Two helices on a mixed greasy and charged face: a variant-by-variant look at a minibinder for a bacterial mechanosensitive ion channel

The chemical problem here is a surface that wants two things at once. The target is a bacterial mechanosensitive ion channel (the chain below may be just one domain), a protein that opens in response to membrane tension. The site puts exposed aromatic and aliphatic side chains right beside basic, acidic and polar ones. A binder has to bury the first group without leaving the second unpaired. Everything below, structures and outcomes alike, is computed from modelled complexes, not measured, so whether any of these designs really binds is unknown.

Target sequence: MSHRRLKETIGVRYNDFGVVEPIVADIRAMLATHDGIDTTQTLIVNFNAFVPSSLDIMVYTFTKTTVWVTFHEIKQDVLLRIGRIVESHGAEIAFPTQTVYLAQPEEPPEAMRPAAAPPAAR

Starting binder, 63 residues: SSEEEREIAKVLTRIALRHLKEGIEILREKEARGSDFPKAHREFLEELIERQREAKEMLKALS

Co-folded model of the target and the binder:
């Protein structure tokens, strides 16, 4: 079932190349102990591609749940923890093509961008 | 420099090849055990093999 597999691509900046290995190791360790991840299933965390703007770490693992809402809560928690791991190494997440689906603020709906803030600032 | 960037790319490509080998080995070992090997695992294994081919070509081009 598609809701059980967590397959994500996390990009980091080229300037962060010196910490790719420890980042991969920390992500792998975090997933191995995450309550929402089924550690009896396959767990792969690999740096395995790079493009001009990012070094790509691929995560391939499975959640314990097949319930749609719970899966997305686990996915969100995992991605936030990955972000904290990346930041803990002094690195920054880059936004490759796969990350576009995960980086919701990157293209906010027109209604969200607006309007609201501005003009009444007195 | 250009030379420094090329050397960094070689290092990164070698790291990627090691990680690809590890991931491929994990999936092939699971396949060999005769346990449940779902379509998703087969598709991911094929993806890793293709990335490995690409990385080997890149390392050759950088050398």
């Amino acid at each position: 079932m598609s809701h059980r597999r967590l397959k994500e691509t996390i990009g980091v900046r080229y300037n962060d190349f010196g910490v790719v290995e420890p980042i991969v190791a920390d992500i792998r360790a975090m997933l191995a102990t995450h309550d929402g991840i089924d550690t009896t299933q396959t767990l792969i965390v690999n740096f395995n591609a790079f493009v001009p703007s990012s070094l790509d770490i691929m995560v391939y693992t499975f959640t314990k749940t097949t319930v749609w809402v719970t899966f997305h809560e686990i996915k969100q928690d995992v991605l936030l923890r990955i972000g904290r791991i990346v930041e803990s190494h002094g690195a920054e997440i880059a936004f490759p093509t796969q990350t576009v689906y995960l980086a919701q603020p990157e293209e906010p709906p027109e209604a969200m961008r607006p309007a609201a803030a501005p003009p009444a600032a007195r | 420099s250009s030379e420094e960037e090329r050397e960094i790319a070689k290092v990164l490509t070698r790291i990627a090849l090691r990680h690809l080998k590890e991931g491929i080995e994990i999936l092939r070992e699971k396949e060999a055990r005769g346990s449940d090997f779902p379509k998703a695992h087969r598709e991911f294994l094929e993806e890793l093999i293709e990335r490995q081919r690409e990385a080997k070509e890149m390392l050759k081009a950088l050398s």

In the starting model, binder helix 1 lays I8, L12 and I15 over a greasy patch that includes the target's F17, F47, F50 and L55. Further along, H19 sits among E21, V24, N46 and F47, and I26 and L27 cover I44. Binder helix 2 brings H41 and F44 to Y60 and pairs E47 with K7. The starting design is the first incumbent.

1. The first variant is A16S/H41F. On helix 1, A16 packs against the target's F47 and N48. On helix 2, H41 hydrogen-bonds to T42 and Y60 and lies against Y60 and F62. Effect on affinity, A16S/H41F: strongly detrimental, by prediction. The incumbent stays. The model can't place the variant reliably, so there are no new contacts to read. One likely factor is that phenylalanine's side chain can't hydrogen-bond to T42 or Y60 as histidine's does, but the two mutations aren't separated.

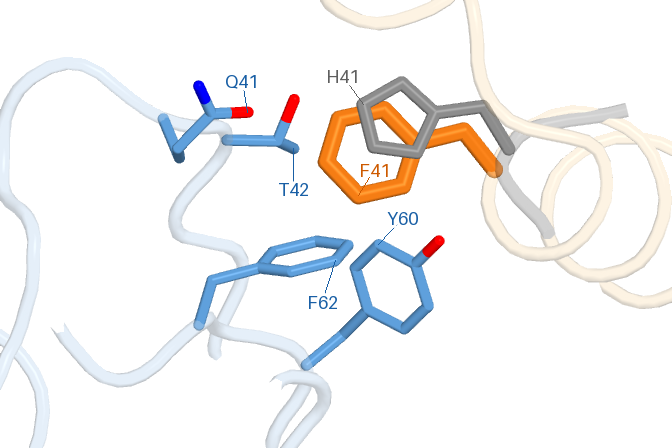
Close-up of H41F laid onto the earlier design's pose, with the old side chain gray, the new one orange and the target's Q41, T42, Y60 and F62 blue. Each close-up shows one of several predicted models, with close polar atoms joined by dashes; only those that persist from model to model count as bonds in the text.

2. Next is A40D, a single mutation near the start of helix 2. A40 rests against the target's R5, and its backbone hydrogen-bonds to Y60. Binding after A40D is predicted to be stronger, and the variant becomes the new incumbent. D40 keeps both of those contacts and adds a salt bridge with R5. The probable reason is simple charge pairing: an acid now faces a base that alanine could only touch.

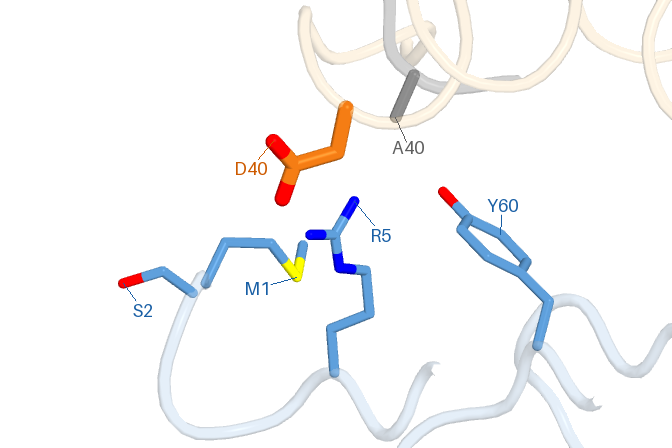
Close-up of A40D, with the target's M1, S2, R5 and Y60.

3. G23A, again alone, adds one methyl group on helix 1, where G23 only just reaches the target's I44 and N46. If we introduce G23A, what we will see is steady binding, according to the model. The incumbent stays. A23 does pack on I44, but a methyl is a small addition, which probably explains why so little changes.

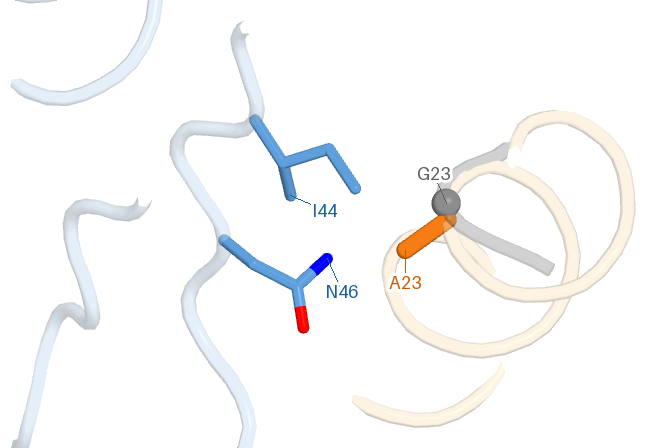
Close-up of G23A, with the target's I44 and N46.

4. E22T is also a single mutation on helix 1. E22 has only a marginal contact with the target's R28. Effect on affinity, E22T: detrimental, by prediction, and the incumbent stays. T22 has no lasting contact with the target. Losing a negative charge near an arginine might matter a little, but the original contact is so thin that it doesn't really account for the result.

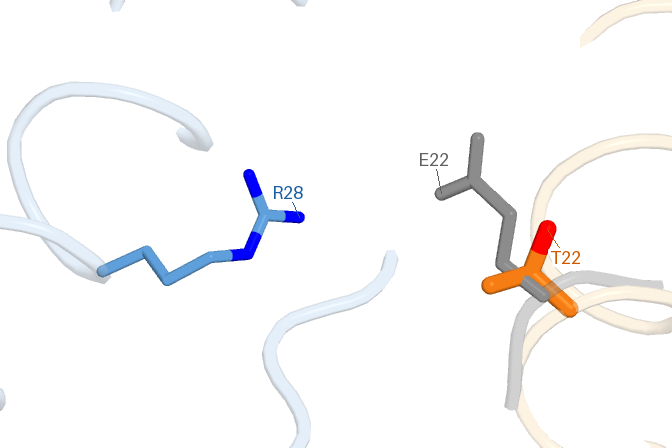
Close-up of E22T, with the target's R28.

5. This variant is R18Y/R51H/M58V. R18 on helix 1 forms a salt bridge with the target's E21. On helix 2, R51 packs on N48 and M58 packs on F50. Binding after R18Y/R51H/M58V is predicted to be much weaker, so the incumbent stays. The modelled pose is too uncertain to give replacement contacts. Tyrosine has no positive charge to offer E21, which may be part of the trouble, though any of the three could be responsible.

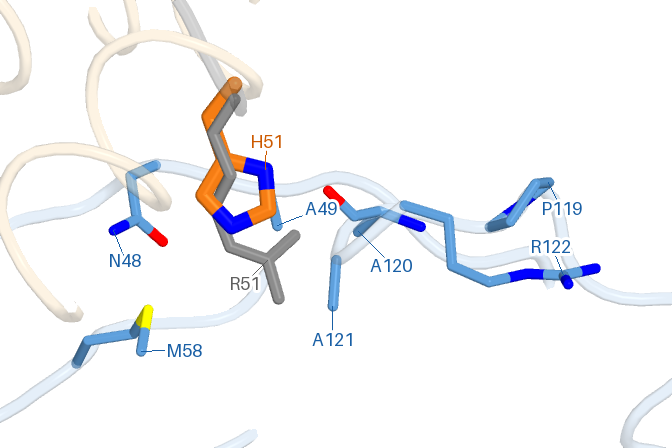
Close-up of R51H, with the target's N48, A49, M58, P119, A120, A121 and R122.

6. L20N/K30H/R51E touches both helices. L20 and R51 each pack on the target's N48, and K30 packs on T42. If we introduce L20N/K30H/R51E, what we will see is much looser binding, the model suggests. The incumbent stays. Again there is no dependable pose. R51E reverses a charge and L20N trades a greasy side chain for a polar one, and either may hurt, but nothing here tells them apart.

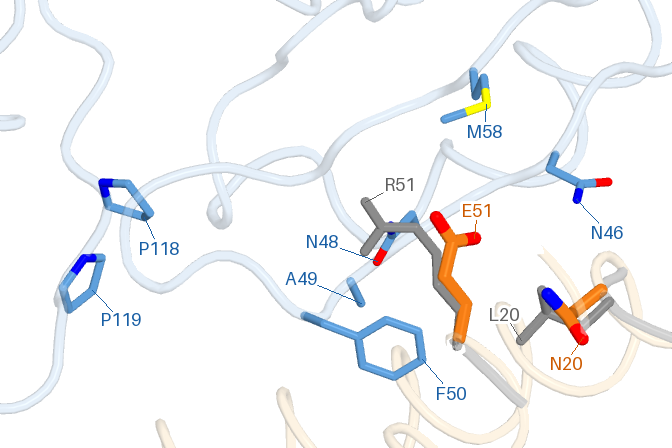
Close-up of R51E and L20N, with the target's N46, N48, A49, F50, M58, P118 and P119.

7. I26P/F44M/E47P puts two prolines into helices. I26 packs on the target's I44, F44 packs on K7, I44, M58 and Y60, and E47 forms a salt bridge with K7. Effect on affinity, I26P/F44M/E47P: strongly detrimental, by prediction, and the incumbent stays. The new side chains can't be located with any confidence. Proline generally disrupts helices, and at position 47 it also removes the charge facing K7, so the prolines are plausible culprits. F44M can't be judged in their company.

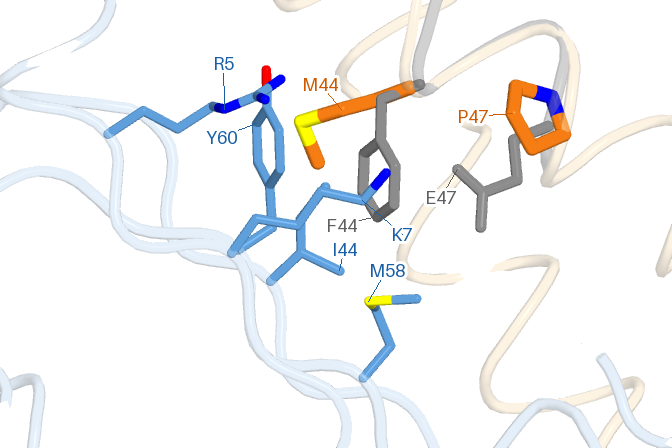
Close-up of F44M and E47P laid onto the earlier design's pose, with the target's R5, K7, I44, M58 and Y60.

8. L20F/F44Y changes one residue on each helix. L20 packs on the target's N48, while F44 covers K7, I44, M58 and Y60. Binding after L20F/F44Y is predicted to be weaker, and the incumbent stays. Locally this looks fine: F20 still packs on N48, and Y44 keeps all four neighbors and gains a hydrogen bond to N46. However, the binder's L12 and M58 both lose their packing on F50. The added bulk may be disturbing that greasy contact, and the new hydrogen bond doesn't make up for it.

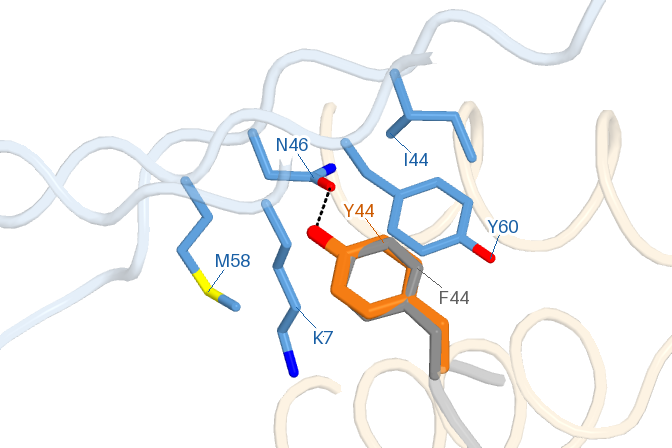
Close-up of F44Y, with the target's K7, I44, N46, M58 and Y60.

9. A9I/L27R stays on helix 1. A9 sits at the margin of the target's Y14 and F50, and L27 packs on I44. If we introduce A9I/L27R, what we will see is much looser binding, in the model's estimate. The incumbent stays. No believable set of new contacts comes out. Placing arginine's positive charge where leucine met a greasy isoleucine is a likely problem, but A9I could contribute too.

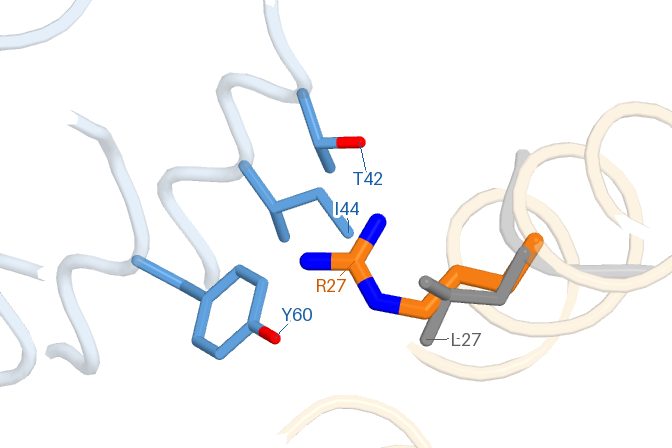
Close-up of L27R laid onto the earlier design's pose, with the target's T42, I44 and Y60.

10. I15V/I26E/E54G has two mutations at the interface and one outside it. I15 packs on the target's E21 and F47, I26 packs on I44, and E54 on helix 2 has no steady contact. Effect on affinity, I15V/I26E/E54G: strongly detrimental, by prediction, so the incumbent stays. The pose shifts. V15 now meets F17 and F47, and E26 still lies on I44, but I8 loses F17, R51 loses N48, and H19 loses its backbone hydrogen bond to N46. A charged glutamate against greasy I44 is a reasonable suspect, not an isolated one.

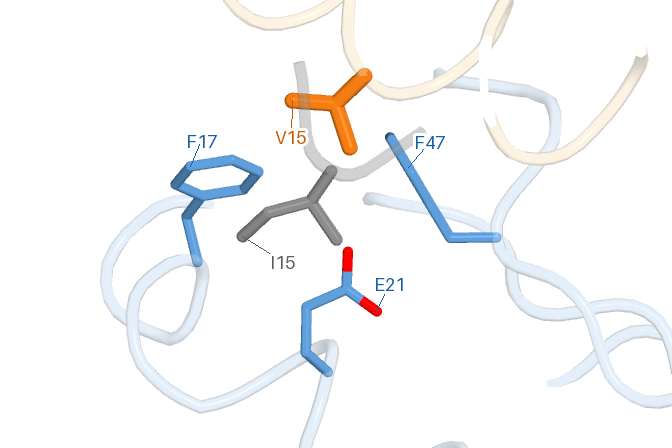
Close-up of I15V, with the target's F17, E21 and F47.

11. I8M/L12N goes to the greasy end of helix 1. I8 packs on the target's F17, and L12 is surrounded by Y14, F17, F47, F50 and L55. Binding after I8M/L12N is predicted to be much weaker, and the incumbent stays. The model doesn't settle on a clear pose. Methionine is still greasy, whereas asparagine puts a polar group among aromatic and aliphatic side chains, so L12N is the likelier problem, though the pair was only tried together.

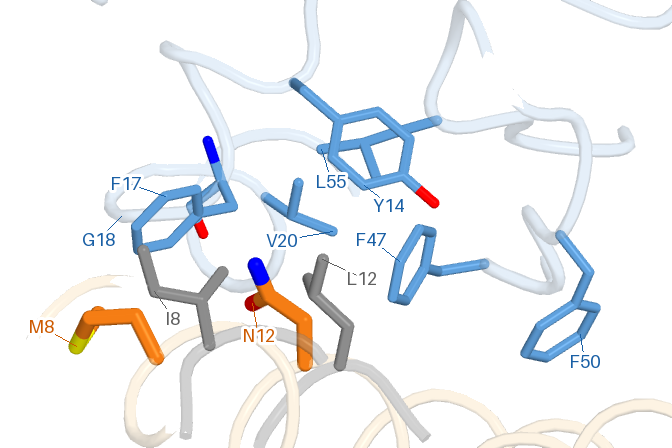
Close-up of L12N and I8M, with the target's Y14, F17, G18, V20, F47, F50 and L55.

12. R18K/I26M/F44W looks conservative on paper. R18 pairs with the target's E21, I26 packs on I44, and F44 packs on K7, I44, M58 and Y60. If we introduce R18K/I26M/F44W, what we will see is much looser binding, as predicted. The incumbent stays. The new contacts can't be read with confidence. Lysine keeps the positive charge, so charge loss isn't the answer. Tryptophan's extra size may fit badly, but that is only a guess with three mutations in play.

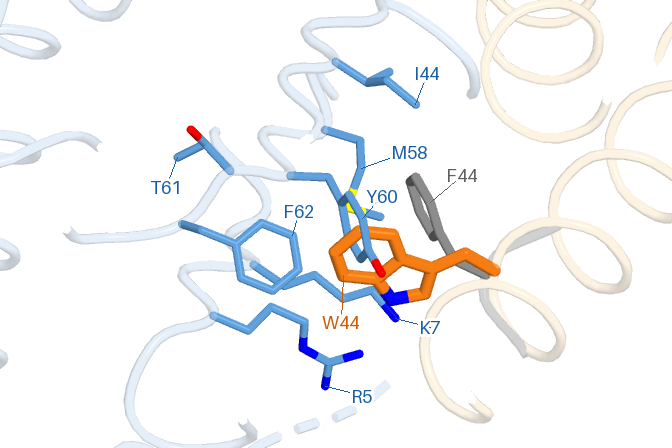
Close-up of F44W laid onto the earlier design's pose, with the target's R5, K7, I44, M58, Y60, T61 and F62.

13. I26G tests position 26 by itself. I26, on helix 1, packs on the target's I44. Effect on affinity, I26G: strongly detrimental, by prediction, and the incumbent stays. The pose is not reliable enough to describe. Here the effect does belong to one mutation, and the simplest reading is that glycine has no side chain with which to cover I44.

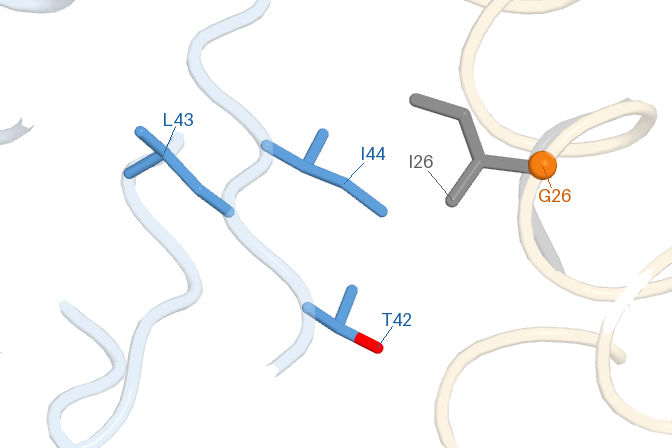
Close-up of I26G, with the target's T42, L43 and I44.

14. H19N is another single mutation, at the busiest position on helix 1. H19's side chain hydrogen-bonds to the target's E21 and to the backbone of F47. The residue also packs on V24, N46 and F47, and its own backbone hydrogen-bonds to N46. Binding after H19N is predicted to be much weaker, so the incumbent stays. N19 can't be placed reliably. Asparagine is polar too, but smaller and not aromatic, so it probably can't do both the packing and the hydrogen bonding.

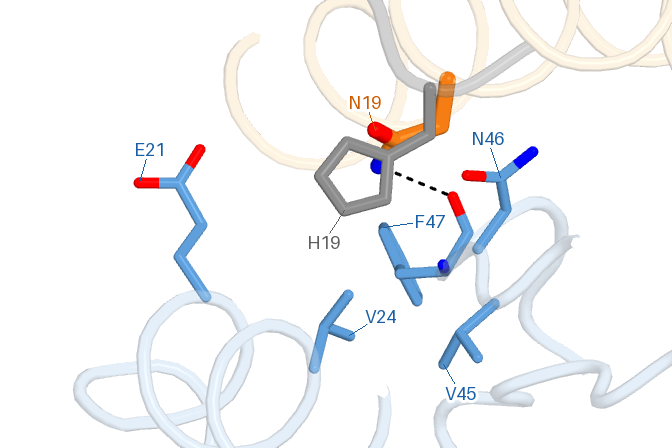
Close-up of H19N, with the target's E21, V24, V45, N46 and F47.

15. A9E/L48I pairs two residues with thin contacts. A9 lies near the target's Y14 and F50, and L48 on helix 2 lies near N46 and N48. If we introduce A9E/L48I, what we will see is much looser binding, on the model's reckoning. The incumbent stays. E9 packs on F50, I48 has no steady contact, and the binder's L12 loses Y14. A charged side chain pressed against phenylalanine is a poor match and may explain some of this, but L48I isn't excluded.

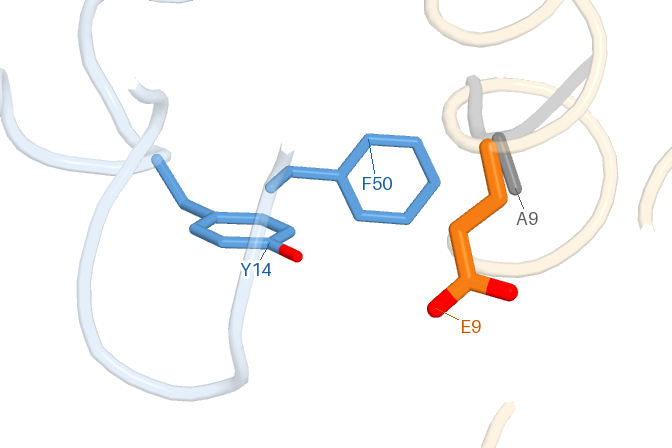
Close-up of A9E, with the target's Y14 and F50.

16. K30E/D36N/F44L covers helix 1, the loop and helix 2. K30 packs on the target's T42, D36 touches nothing steadily, and F44 packs on K7, I44, M58 and Y60. Effect on affinity, K30E/D36N/F44L: strongly beneficial, by prediction, and this variant is the new incumbent. E30 still packs on T42 and now hydrogen-bonds to it. L44 keeps only M58 and Y60, N36 touches nothing, and D40 and H41 lose their backbone hydrogen bonds to Y60. The E30 hydrogen bond may help, but the contacts don't explain so large a gain, and credit can't be divided.

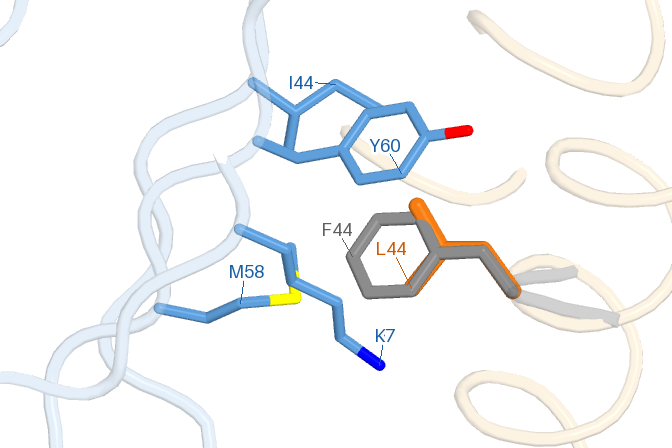
Close-up of F44L, with the target's K7, I44, M58 and Y60.

17. E22G/E50A removes two acidic side chains. E22 is only marginally in touch with the target's R28, and E50 on helix 2 has no steady contact. Binding after E22G/E50A is predicted to be stronger, and the variant becomes the incumbent. Neither new residue touches the target steadily. Elsewhere A9 gains packing on F50, while A16 loses N48 and H41 loses its packing on T42. That mixed exchange doesn't explain the improvement, and the two mutations aren't separated.

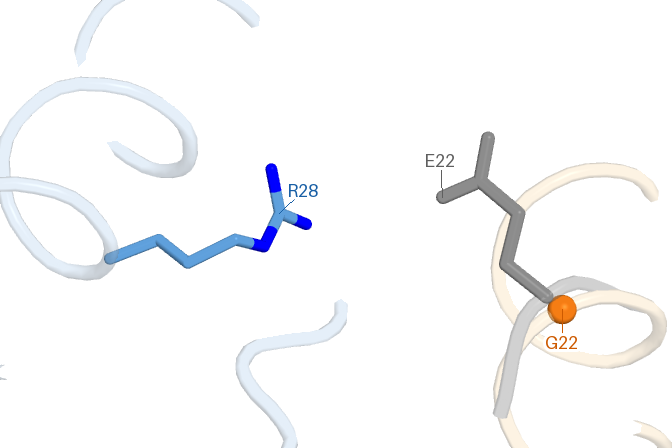
Close-up of E22G, with the target's R28.

18. L20F/E30R/Q52Y starts from that incumbent. L20 packs on the target's N48, E30 packs on and hydrogen-bonds to T42, and Q52 on helix 2 has no steady contact. If we introduce L20F/E30R/Q52Y, what we will see is much looser binding, the prediction says. The incumbent stays. R30 actually gains contacts: hydrogen bonds to the backbone of T40 and Q41 and to T42, plus packing on Q41. F20 stays on N48, Y52 touches nothing, and H41 packs on T42 again, but M58 loses F50. The larger F20 may be what costs that greasy contact, though this isn't isolated.

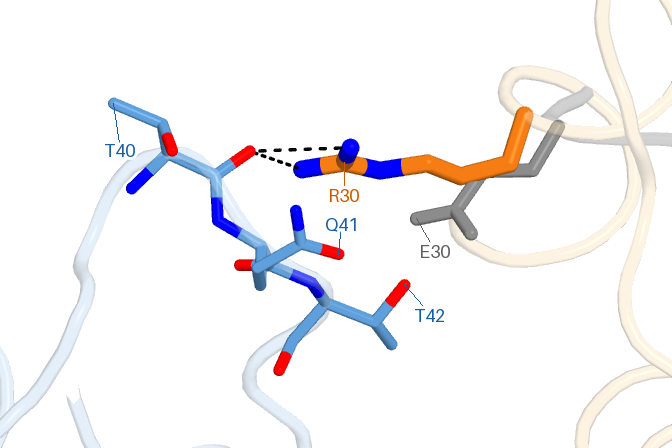
Close-up of E30R, with the target's T40, Q41 and T42.

The overall best is therefore the E22G/E50A variant, which also carries A40D and K30E/D36N/F44L. It is predicted to bind far better than the starting design.

Final binder: SSEEEREIAKVLTRIALRHLKGGIEILREEEARGSNFPKDHRELLEELIARQREAKEMLKALS

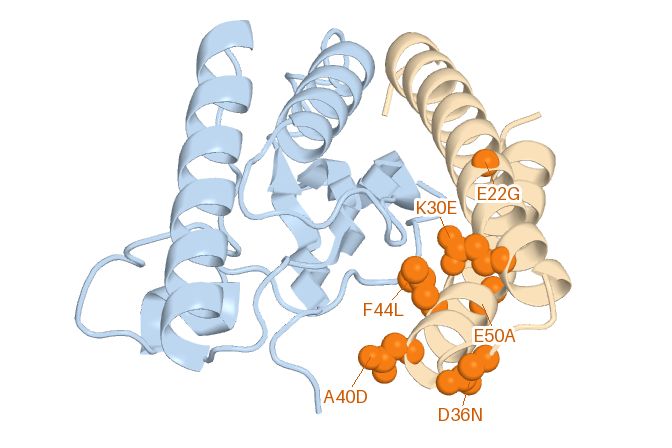
The whole final complex, target pale blue and binder pale orange, with the side chains that differ from the start as orange spheres.

So what does this target want? The predictions favor a greasy stripe on helix 1: I8, L12 and I15 against F17, F47, F50 and L55, then I26 and L27 on I44. I26 has the clearest support, since glycine alone is predicted to be very costly, and proline, glutamate and methionine all appear in losing combinations. H19 is best left as histidine, because asparagine alone is also predicted to fail badly.

Around that stripe, match the charges. An acid at position 40 facing R5 is the one gain traced to a single mutation. E47 facing K7 and R18 facing E21 look worth keeping, though their replacements were only tested in company. At position 30, glutamate sits in the best design and arginine in a losing one, again with other mutations present.

Position 44 needs something greasy, but not necessarily aromatic: leucine is in the best design, while tyrosine, tryptophan and methionine appear only in losing combinations. Position 23 tolerates alanine. Position 22 is unsettled, since threonine alone is predicted to hurt, yet glycine arrives with a gain alongside E50A.

What to avoid, with due doubt where mutations came together, is polar or charged side chains in the greasy stripe, proline within the helices, and extra bulk at L20, where both phenylalanine variants lose M58's packing on F50. Don't simply count contacts, either. F44Y and E30R each add hydrogen bonds in variants predicted to be worse, while F44L gives up contacts in one predicted to be far better.